Researcher: How does a small protein grip a surface crowded with lysines and arginines, yet interrupted by a hydrophobic patch and an acidic side chain? That is the problem at this site on the KH type-2 domain of the GTPase Era from Campylobacter jejuni.

The target is: YRDFILESIYENLSDELPYSSEVLINRTKDTPNLLILEANIITDTNSHKGMLIGKEGATLKRIGKDARFKISKLAQKKVLLKLFVTVKK

The starting minibinder is: PNVDYAELERILRGLSPEGLLAVFRAYVRALPFTTEEYRRFSREHLRIAEALVAGLSEEAREQFLVDFQELEDKLDDEVERGEREREAAAQ

Co-folded model of the target and the binder:
């Protein structure tokens, strides 16, 4: 599932930013009807964090929507995806 | 459109998770939101709704959140299309 989130970042942002980003899955809850994923996008600067989030969170919302679509097709169930953005120290 | 969020909270109080979704859908479809207005409304509606469902089981809260996410995904496209159509008609 990490790779789908990375792919969604690549599709929505410039090539340079995706190369500097990591994705960690913090929590997975897989039930017959629902897949819950909590993931952290780790980037190296506050500027990159701002690009990932976008104006009023629009970019992060679009990344999440694209990723949910991909994951839901594979998992064959509804997906609740919670994305966070963290700057590594 | 200016949404009265105090009145919205009163309307939402006591509704089932289904009712919370129905009101969100009705507002978005009844009012000519710009994309920016819609995003603000969506955030405020979710904030109110999350507080109201906080007393339910974890499963019920999670089901509401995924259902809201899916409804939001559908309505996002409708709002963007409606905004473009209104702008095009004004030219």
């Amino acid at each position: 599932y990490r790779d789908f989130i990375l792919e969604s970042i690549y599709e929505n942002l410039s090539d340079e930013l995706p190369y500097s980003s990591e994705v960690l899955i913090n929590r997975t809850k897989d039930t017959p009807n629902l897949l819950i994923l909590e993931a952290n996008i780790i980037t190296d600067t506050n500027s990159h964090k701002g690009m990932l989030i976008g104006k009023e969170g629009a970019t992060l919302k679009r990344i999440g929507k694209d990723a949910r679509f991909k994951i839901s097709k594979l998992a064959q169930k509804k997906v609740l995806l919670k994305l966070f953005v963290t700057v590594k120290k | 459109p200016n949404v009265d969020y105090a009145e919205l909270e009163r309307i939402l109080r006591g509704l089932s998770p289904e009712g919370l979704l129905a009101v969100f859908r009705a507002y978005v479809r009844a009012l000519p939101f710009t994309t920016e207005e819609y995003r603000r409304f969506s955030r405020e509606h979710l904030r109110i709704a999350e507080a109201l469902v906080a007393g339910l089981s974890e499963e019920a809260r999670e089901q509401f959140l995924v259902d809201f996410q899916e409804l939001e995904d559908k309505l996002d496209d409708e709002v963007e299309r409606g905004e473009r159509e209104r702008e095009a008609a004004a030219q």

Modeller: Every structure and outcome here is computed by a model, without experimental confirmation. The binder's fourth helix sets acidic residues against target R27, K29, K61, K65, R68 and K78, and covers target strand residues L34, I36 and L80. Its third helix meets target E56 and A58. Each variant mutates the running best, initially this binder.

Researcher: Judge the E36R+D76P variant: does predicted binding drop?

Modeller: Yes, it drops sharply, leaving no reliable pose. Arginine should relieve binder E36's repulsion of target E56, but proline removes a salt bridge to target K61 and may distort the fourth helix.

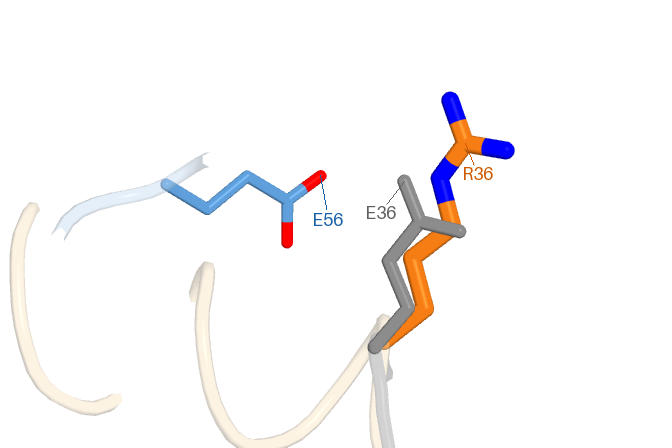
E36R beside target E56, with the old side chain gray, the new one orange and target residues blue. Here and below, any dashes link polar atoms that lie close in one sampled model; the text goes by what most predictions agree on, which may be fewer bonds.

Researcher: Does E62Q+D76Y strengthen or weaken the modelled complex?

Modeller: It weakens it greatly. Binder E62 pairs with target R27 and K29, and binder D76 with target K61. The new contacts are uncertain, but losing two negative charges plausibly hurts on so positive a surface.

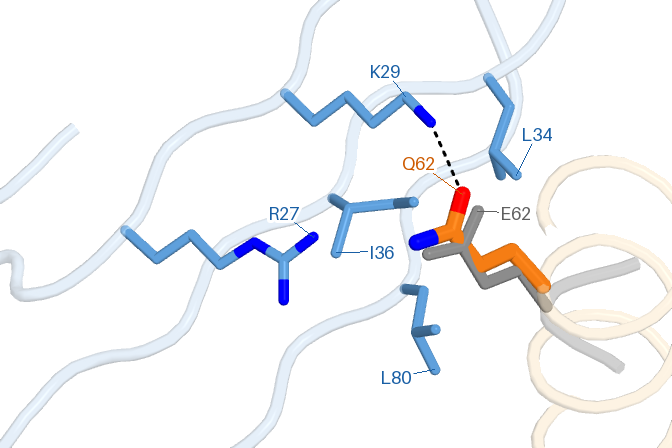
E62Q among target R27, K29 and I36.

Researcher: Determine whether predicted binding rises after Y38Q+R43Y+D67E.

Modeller: No, it falls. Binder Y38 grazes target K61, while binder R43 and D67 form salt bridges with target E56 and K78, respectively. The variant's placement is unclear, and the mutations cannot be judged separately.

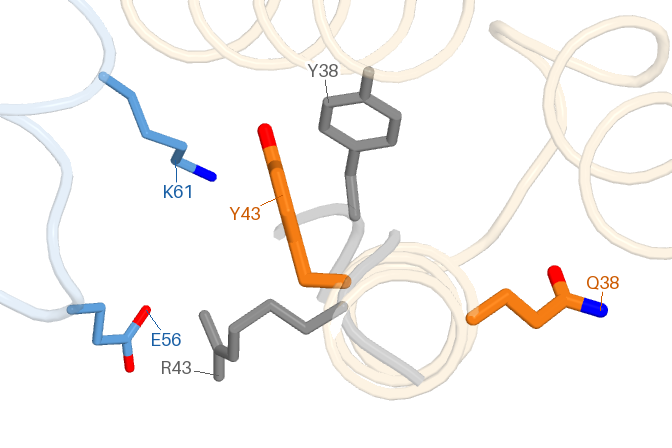
R43Y and Y38Q near target E56 and K61.

Researcher: Judge E70D: does computed binding drop?

Modeller: No, it holds about steady. The shorter aspartate stops packing against target K78 but keeps the salt bridge, suggesting that this packing is dispensable. The running best retains E70.

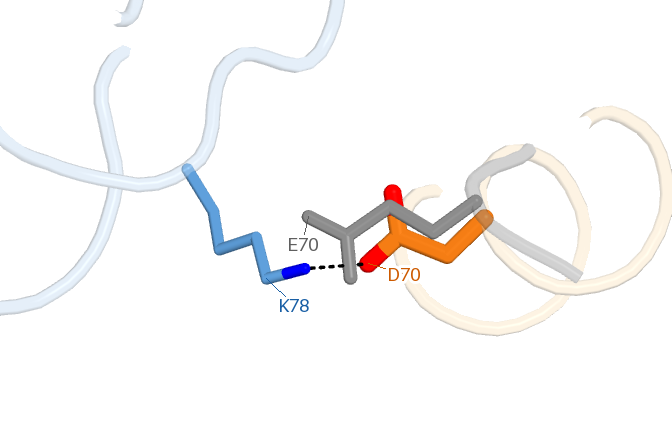
E70D beside target K78.

Researcher: Does E36K+Y38F+E58D strengthen or weaken the predicted complex?

Modeller: It weakens it severely, with no dependable pose. The variant reverses a charge near target E56, removes a hydroxyl from the binder's tyrosine and shortens the acid reaching target R27 and K29. Any could contribute.

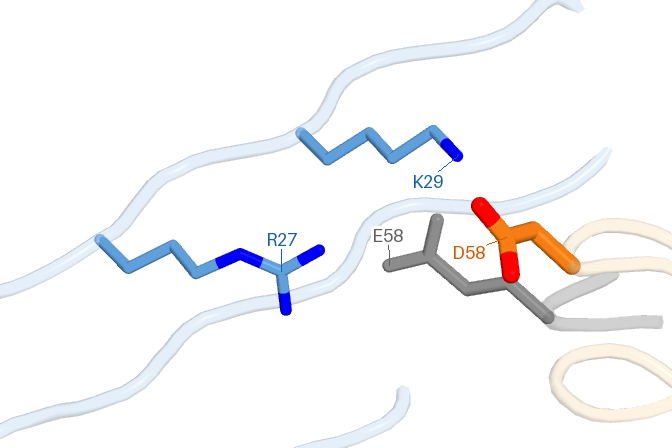
E58D facing target R27 and K29.

Researcher: Determine whether modelled binding rises after R39K.

Modeller: No, it falls. Binder R39 rests against target A58, whereas lysine's contacts are unresolved. Both are positive, so charge alone seems insufficient here.

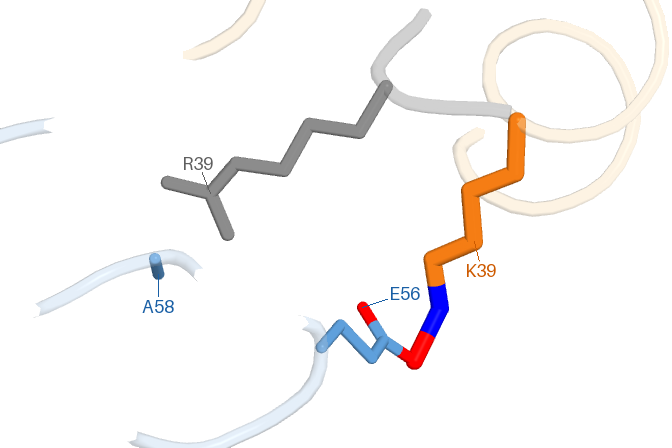
R39K near target E56 and A58.

Researcher: Judge R43H+E62Y+Q69Y: does predicted binding drop?

Modeller: Yes, steeply. Binder R43 and E62 supply salt bridges, and binder Q69 hydrogen-bonds to the backbone of target L81. Rings may reproduce these polar links poorly, though no trustworthy pose confirms that.

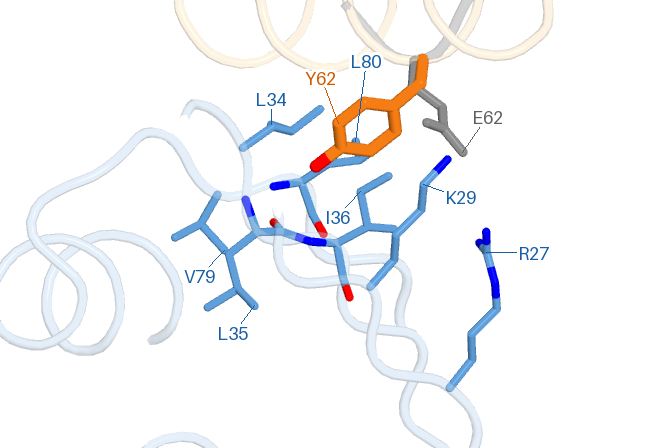
E62Y overlaid on the running best's pose, near target R27, K29 and I36.

Researcher: Does R39Y+E70R strengthen or weaken the computed complex?

Modeller: It weakens it. Tyrosine replaces the side chain touching target A58, and arginine puts positive charge where glutamate pairs with target K78. Repulsion is plausible, but the new arrangement is uncertain.

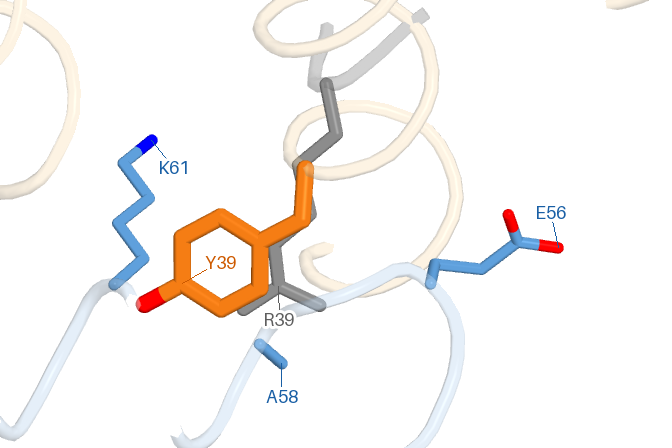
R39Y near target E56, A58 and K61.

Researcher: Determine whether predicted binding rises after V66Y+Q69V+D73Y.

Modeller: No, it plunges, and the pose becomes unreliable. Tyrosine may crowd target L34 and L80, where binder V66 sits. The other mutations remove the groups that bond to target L81's backbone and pair with target R68.

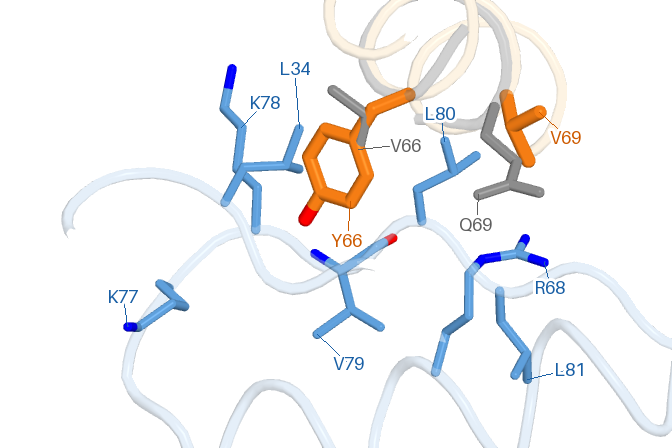
V66Y and Q69V overlaid on the running best's pose, near target L34, R68, L80 and L81.

Researcher: Judge E62P: does modelled binding drop?

Modeller: Yes, drastically. Binder E62 bridges target R27 and K29 while leaning on target I36. Proline has no charge and cannot donate a helical backbone hydrogen bond, so both pairing and helix probably suffer.

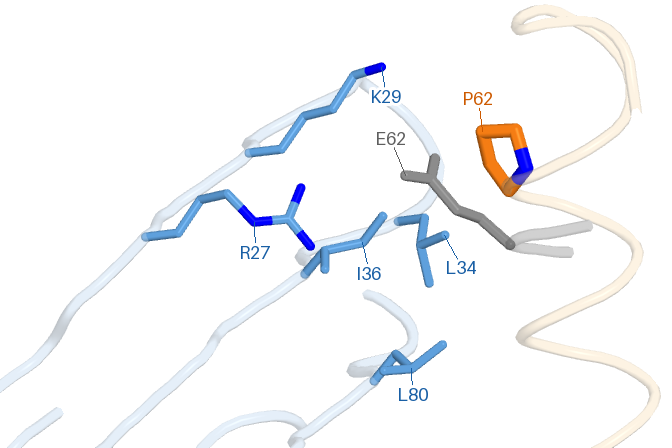
E62P among target R27, K29 and I36.

Researcher: Does Y38F alone strengthen or weaken the predicted complex?

Modeller: It weakens it greatly, although only a hydroxyl goes. Binder Y38 scarcely reaches target K61, so the contacts do not explain this. The same mutation could account for the loss with E36K+Y38F+E58D.

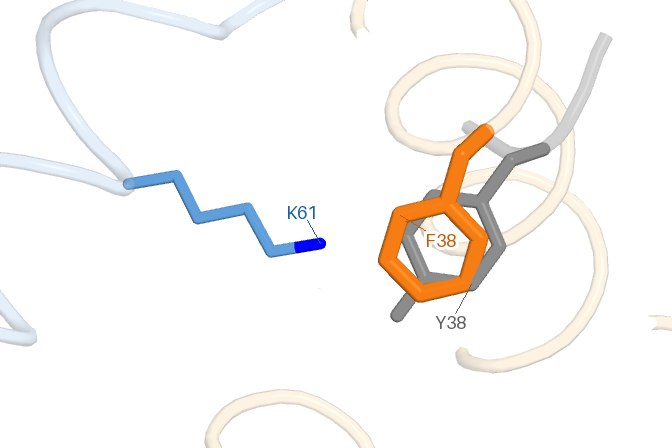
Y38F near target K61.

Researcher: Determine whether computed binding rises after R43Y+L65M+V66M.

Modeller: No, it falls, without a clear pose. The arginine pairing with target E56 goes, and flexible methionines replace branched side chains over target L34 and L80. Either lost charge or poorer fit could matter.

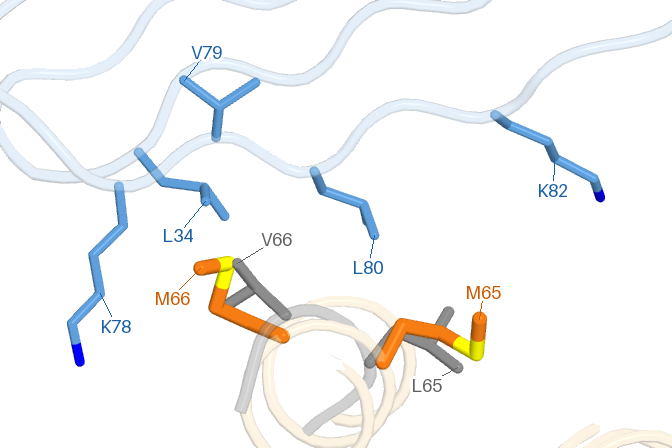
V66M and L65M near target L34 and L80.

Researcher: Judge R39H: does predicted binding drop?

Modeller: No, it climbs sharply, and this becomes the running best. Histidine keeps the contact with target A58 and adds packing and a hydrogen bond to target K61. Binder R40 gains a salt bridge to target E56, and binder Q69 meets target L80. The compact ring seems to seat the helix better than arginine or lysine does.

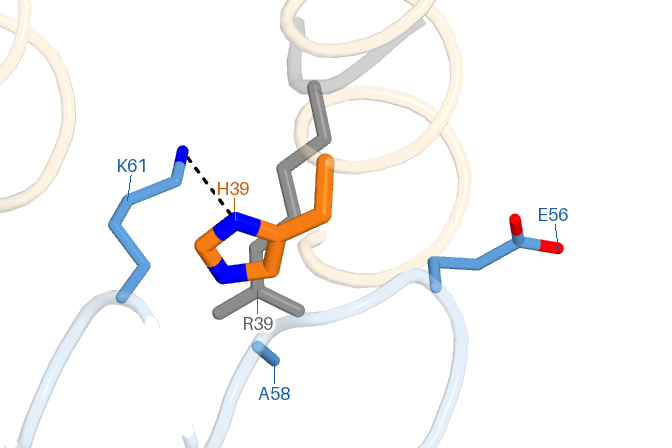
R39H among target E56, A58 and K61.

Researcher: Does E36I+D76I strengthen or weaken the modelled complex?

Modeller: It strengthens it, and both mutations carry forward. Binder I36 gives up a salt bridge to target K55, but lies against target K55 and E56 without repelling the latter. Binder I76 trades a bridge to target K61 for packing on target K65, whose hydrocarbon stem plausibly suits isoleucine. Neither earns sole credit. Binder H39 loses its hydrogen bond, which therefore seems unnecessary.

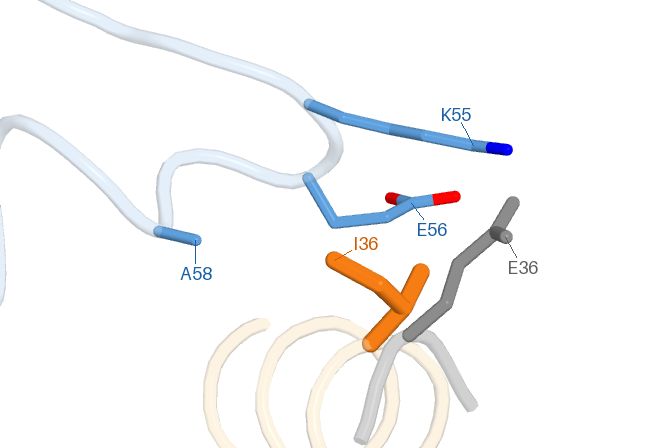
E36I near target K55, E56 and A58.

Researcher: Determine whether predicted binding rises after R43L+L65I+D73H.

Modeller: No, it falls a long way. The variant removes the salt-bridge partners of target E56 and R68 and reshapes the side chain on target L80. With its placement uncertain, lost charge pairing is only a likely cause.

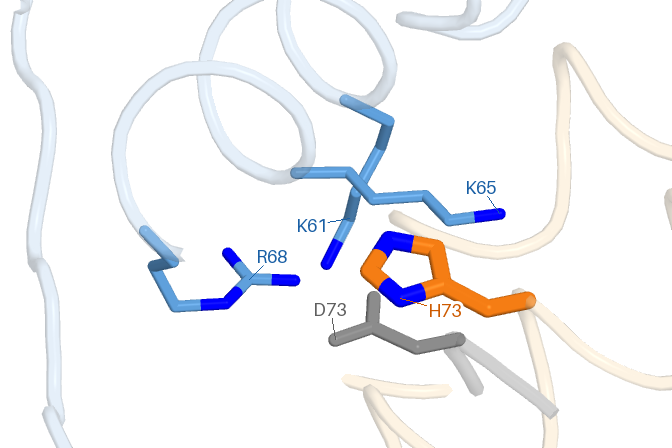
D73H overlaid on the running best's pose, near target K61, K65 and R68.

Researcher: Judge E58R+D73S: does computed binding drop?

Modeller: Yes, heavily. Binder E58 and D73 pair with target R27 and R68, respectively. No firm pose emerges, but arginine would be expected to repel the first, and neutral serine cannot form a salt bridge with the second.

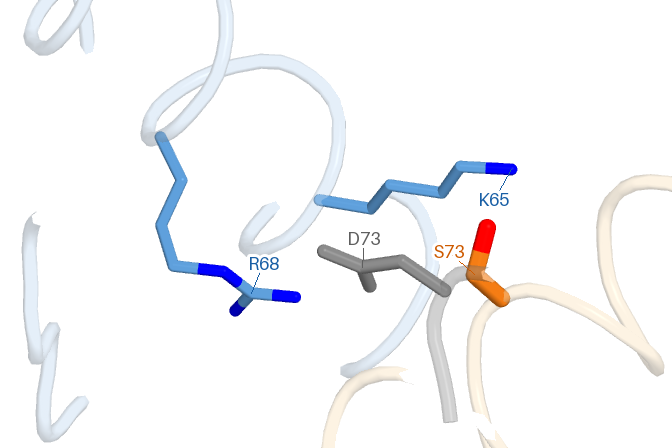
D73S overlaid on the running best's pose, near target K65 and R68.

Researcher: Does I36E+L52E+V66A strengthen or weaken the predicted complex?

Modeller: It strengthens it, giving a new running best. Binder E36 regains its bridge to target K55, while binder position 52 makes no lasting target contact before or after. Alanine touches target L34 and K78 instead of L34 and L80. Binder E62 now reaches target L80, and binder D67 pairs with target K78. Alanine may let the helix settle closer, but its effect is not isolated.

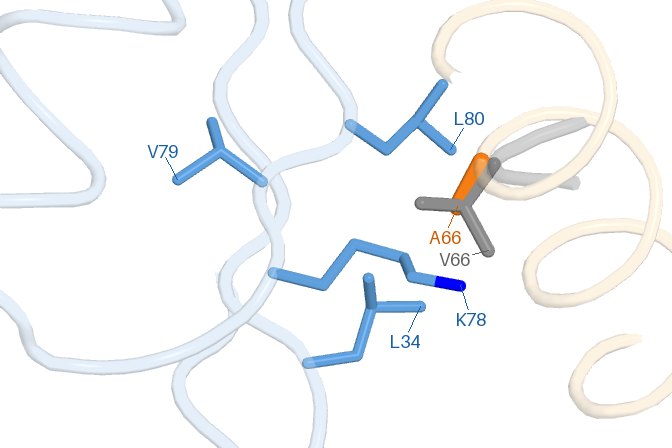
V66A among target L34, K78 and L80.

Researcher: Determine whether modelled binding rises after Q69F+D77N.

Modeller: No, it falls sharply, and the pose is doubtful. Phenylalanine cannot make binder Q69's hydrogen bonds to target R68 and the L81 backbone, and asparagine lacks the charge that pairs with target K65. Both losses may count.

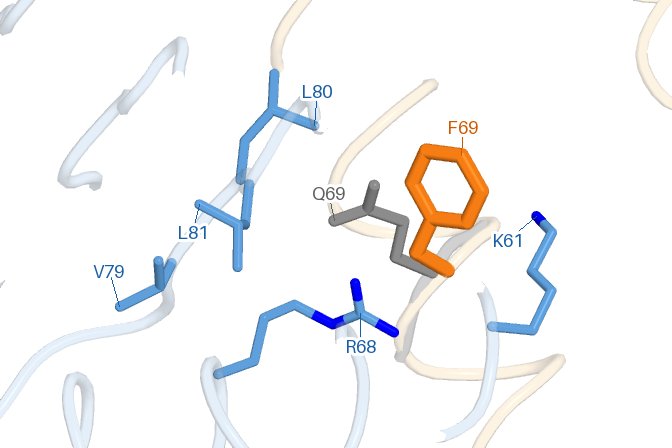
Q69F overlaid on the running best's pose, near target R68, L80 and L81.

Researcher: Judge E58F+D77Q: does predicted binding drop?

Modeller: Yes, greatly. Phenylalanine rests on target R27 in place of bridges to target R27 and K29, and glutamine only brushes target K65. Binder E62 also swaps target K29 for K82 and approaches the target's negative E38, suggesting a wider disturbance of charge pairing.

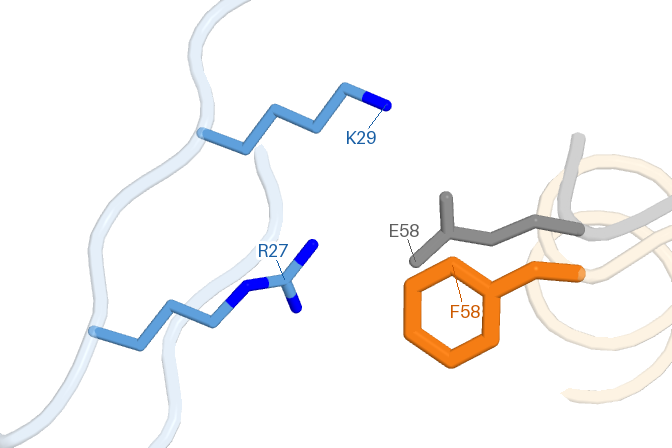
E58F beside target R27 and K29.

Researcher: Which design comes out best overall?

Modeller: The one carrying R39H+L52E+V66A+D76I. It is predicted to bind far better than the start, with a confidently modelled interface.

Its sequence is: PNVDYAELERILRGLSPEGLLAVFRAYVRALPFTTEEYHRFSREHLRIAEAEVAGLSEEAREQFLADFQELEDKLIDEVERGEREREAAAQ

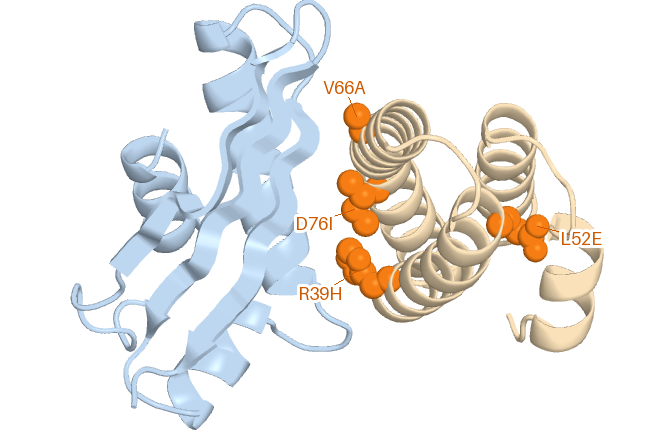
The final complex, with the target pale blue, the binder pale orange and side chains that differ from the start as orange spheres.

Researcher: So what does this target want from a binder?

Modeller: The predictions favor an acidic fourth helix: binder E58 and E62 against target R27 and K29, binder D67 and either acid at 70 against target K78, and binder E72, D73 and D77 against target K61, R68 and K65, respectively. Among these, binder L65 and a small A66 cover the hydrophobic patch, Q69 bonds to the target backbone, and I76 lies along target K65.

On the binder's third helix they favor histidine at 39 and tyrosine at 38, both supported by single mutations, with arginines at 40 and 43 facing target E56. Binder position 36 accommodates glutamate or isoleucine. Most other preferences rest on contacts and combined mutations, so they are less certain. The predictions argue against proline in the fourth helix, aromatic rings at binder positions 66 and 69, and neutralizing or reversing the binder's acids at 58, 62, 73 and 77.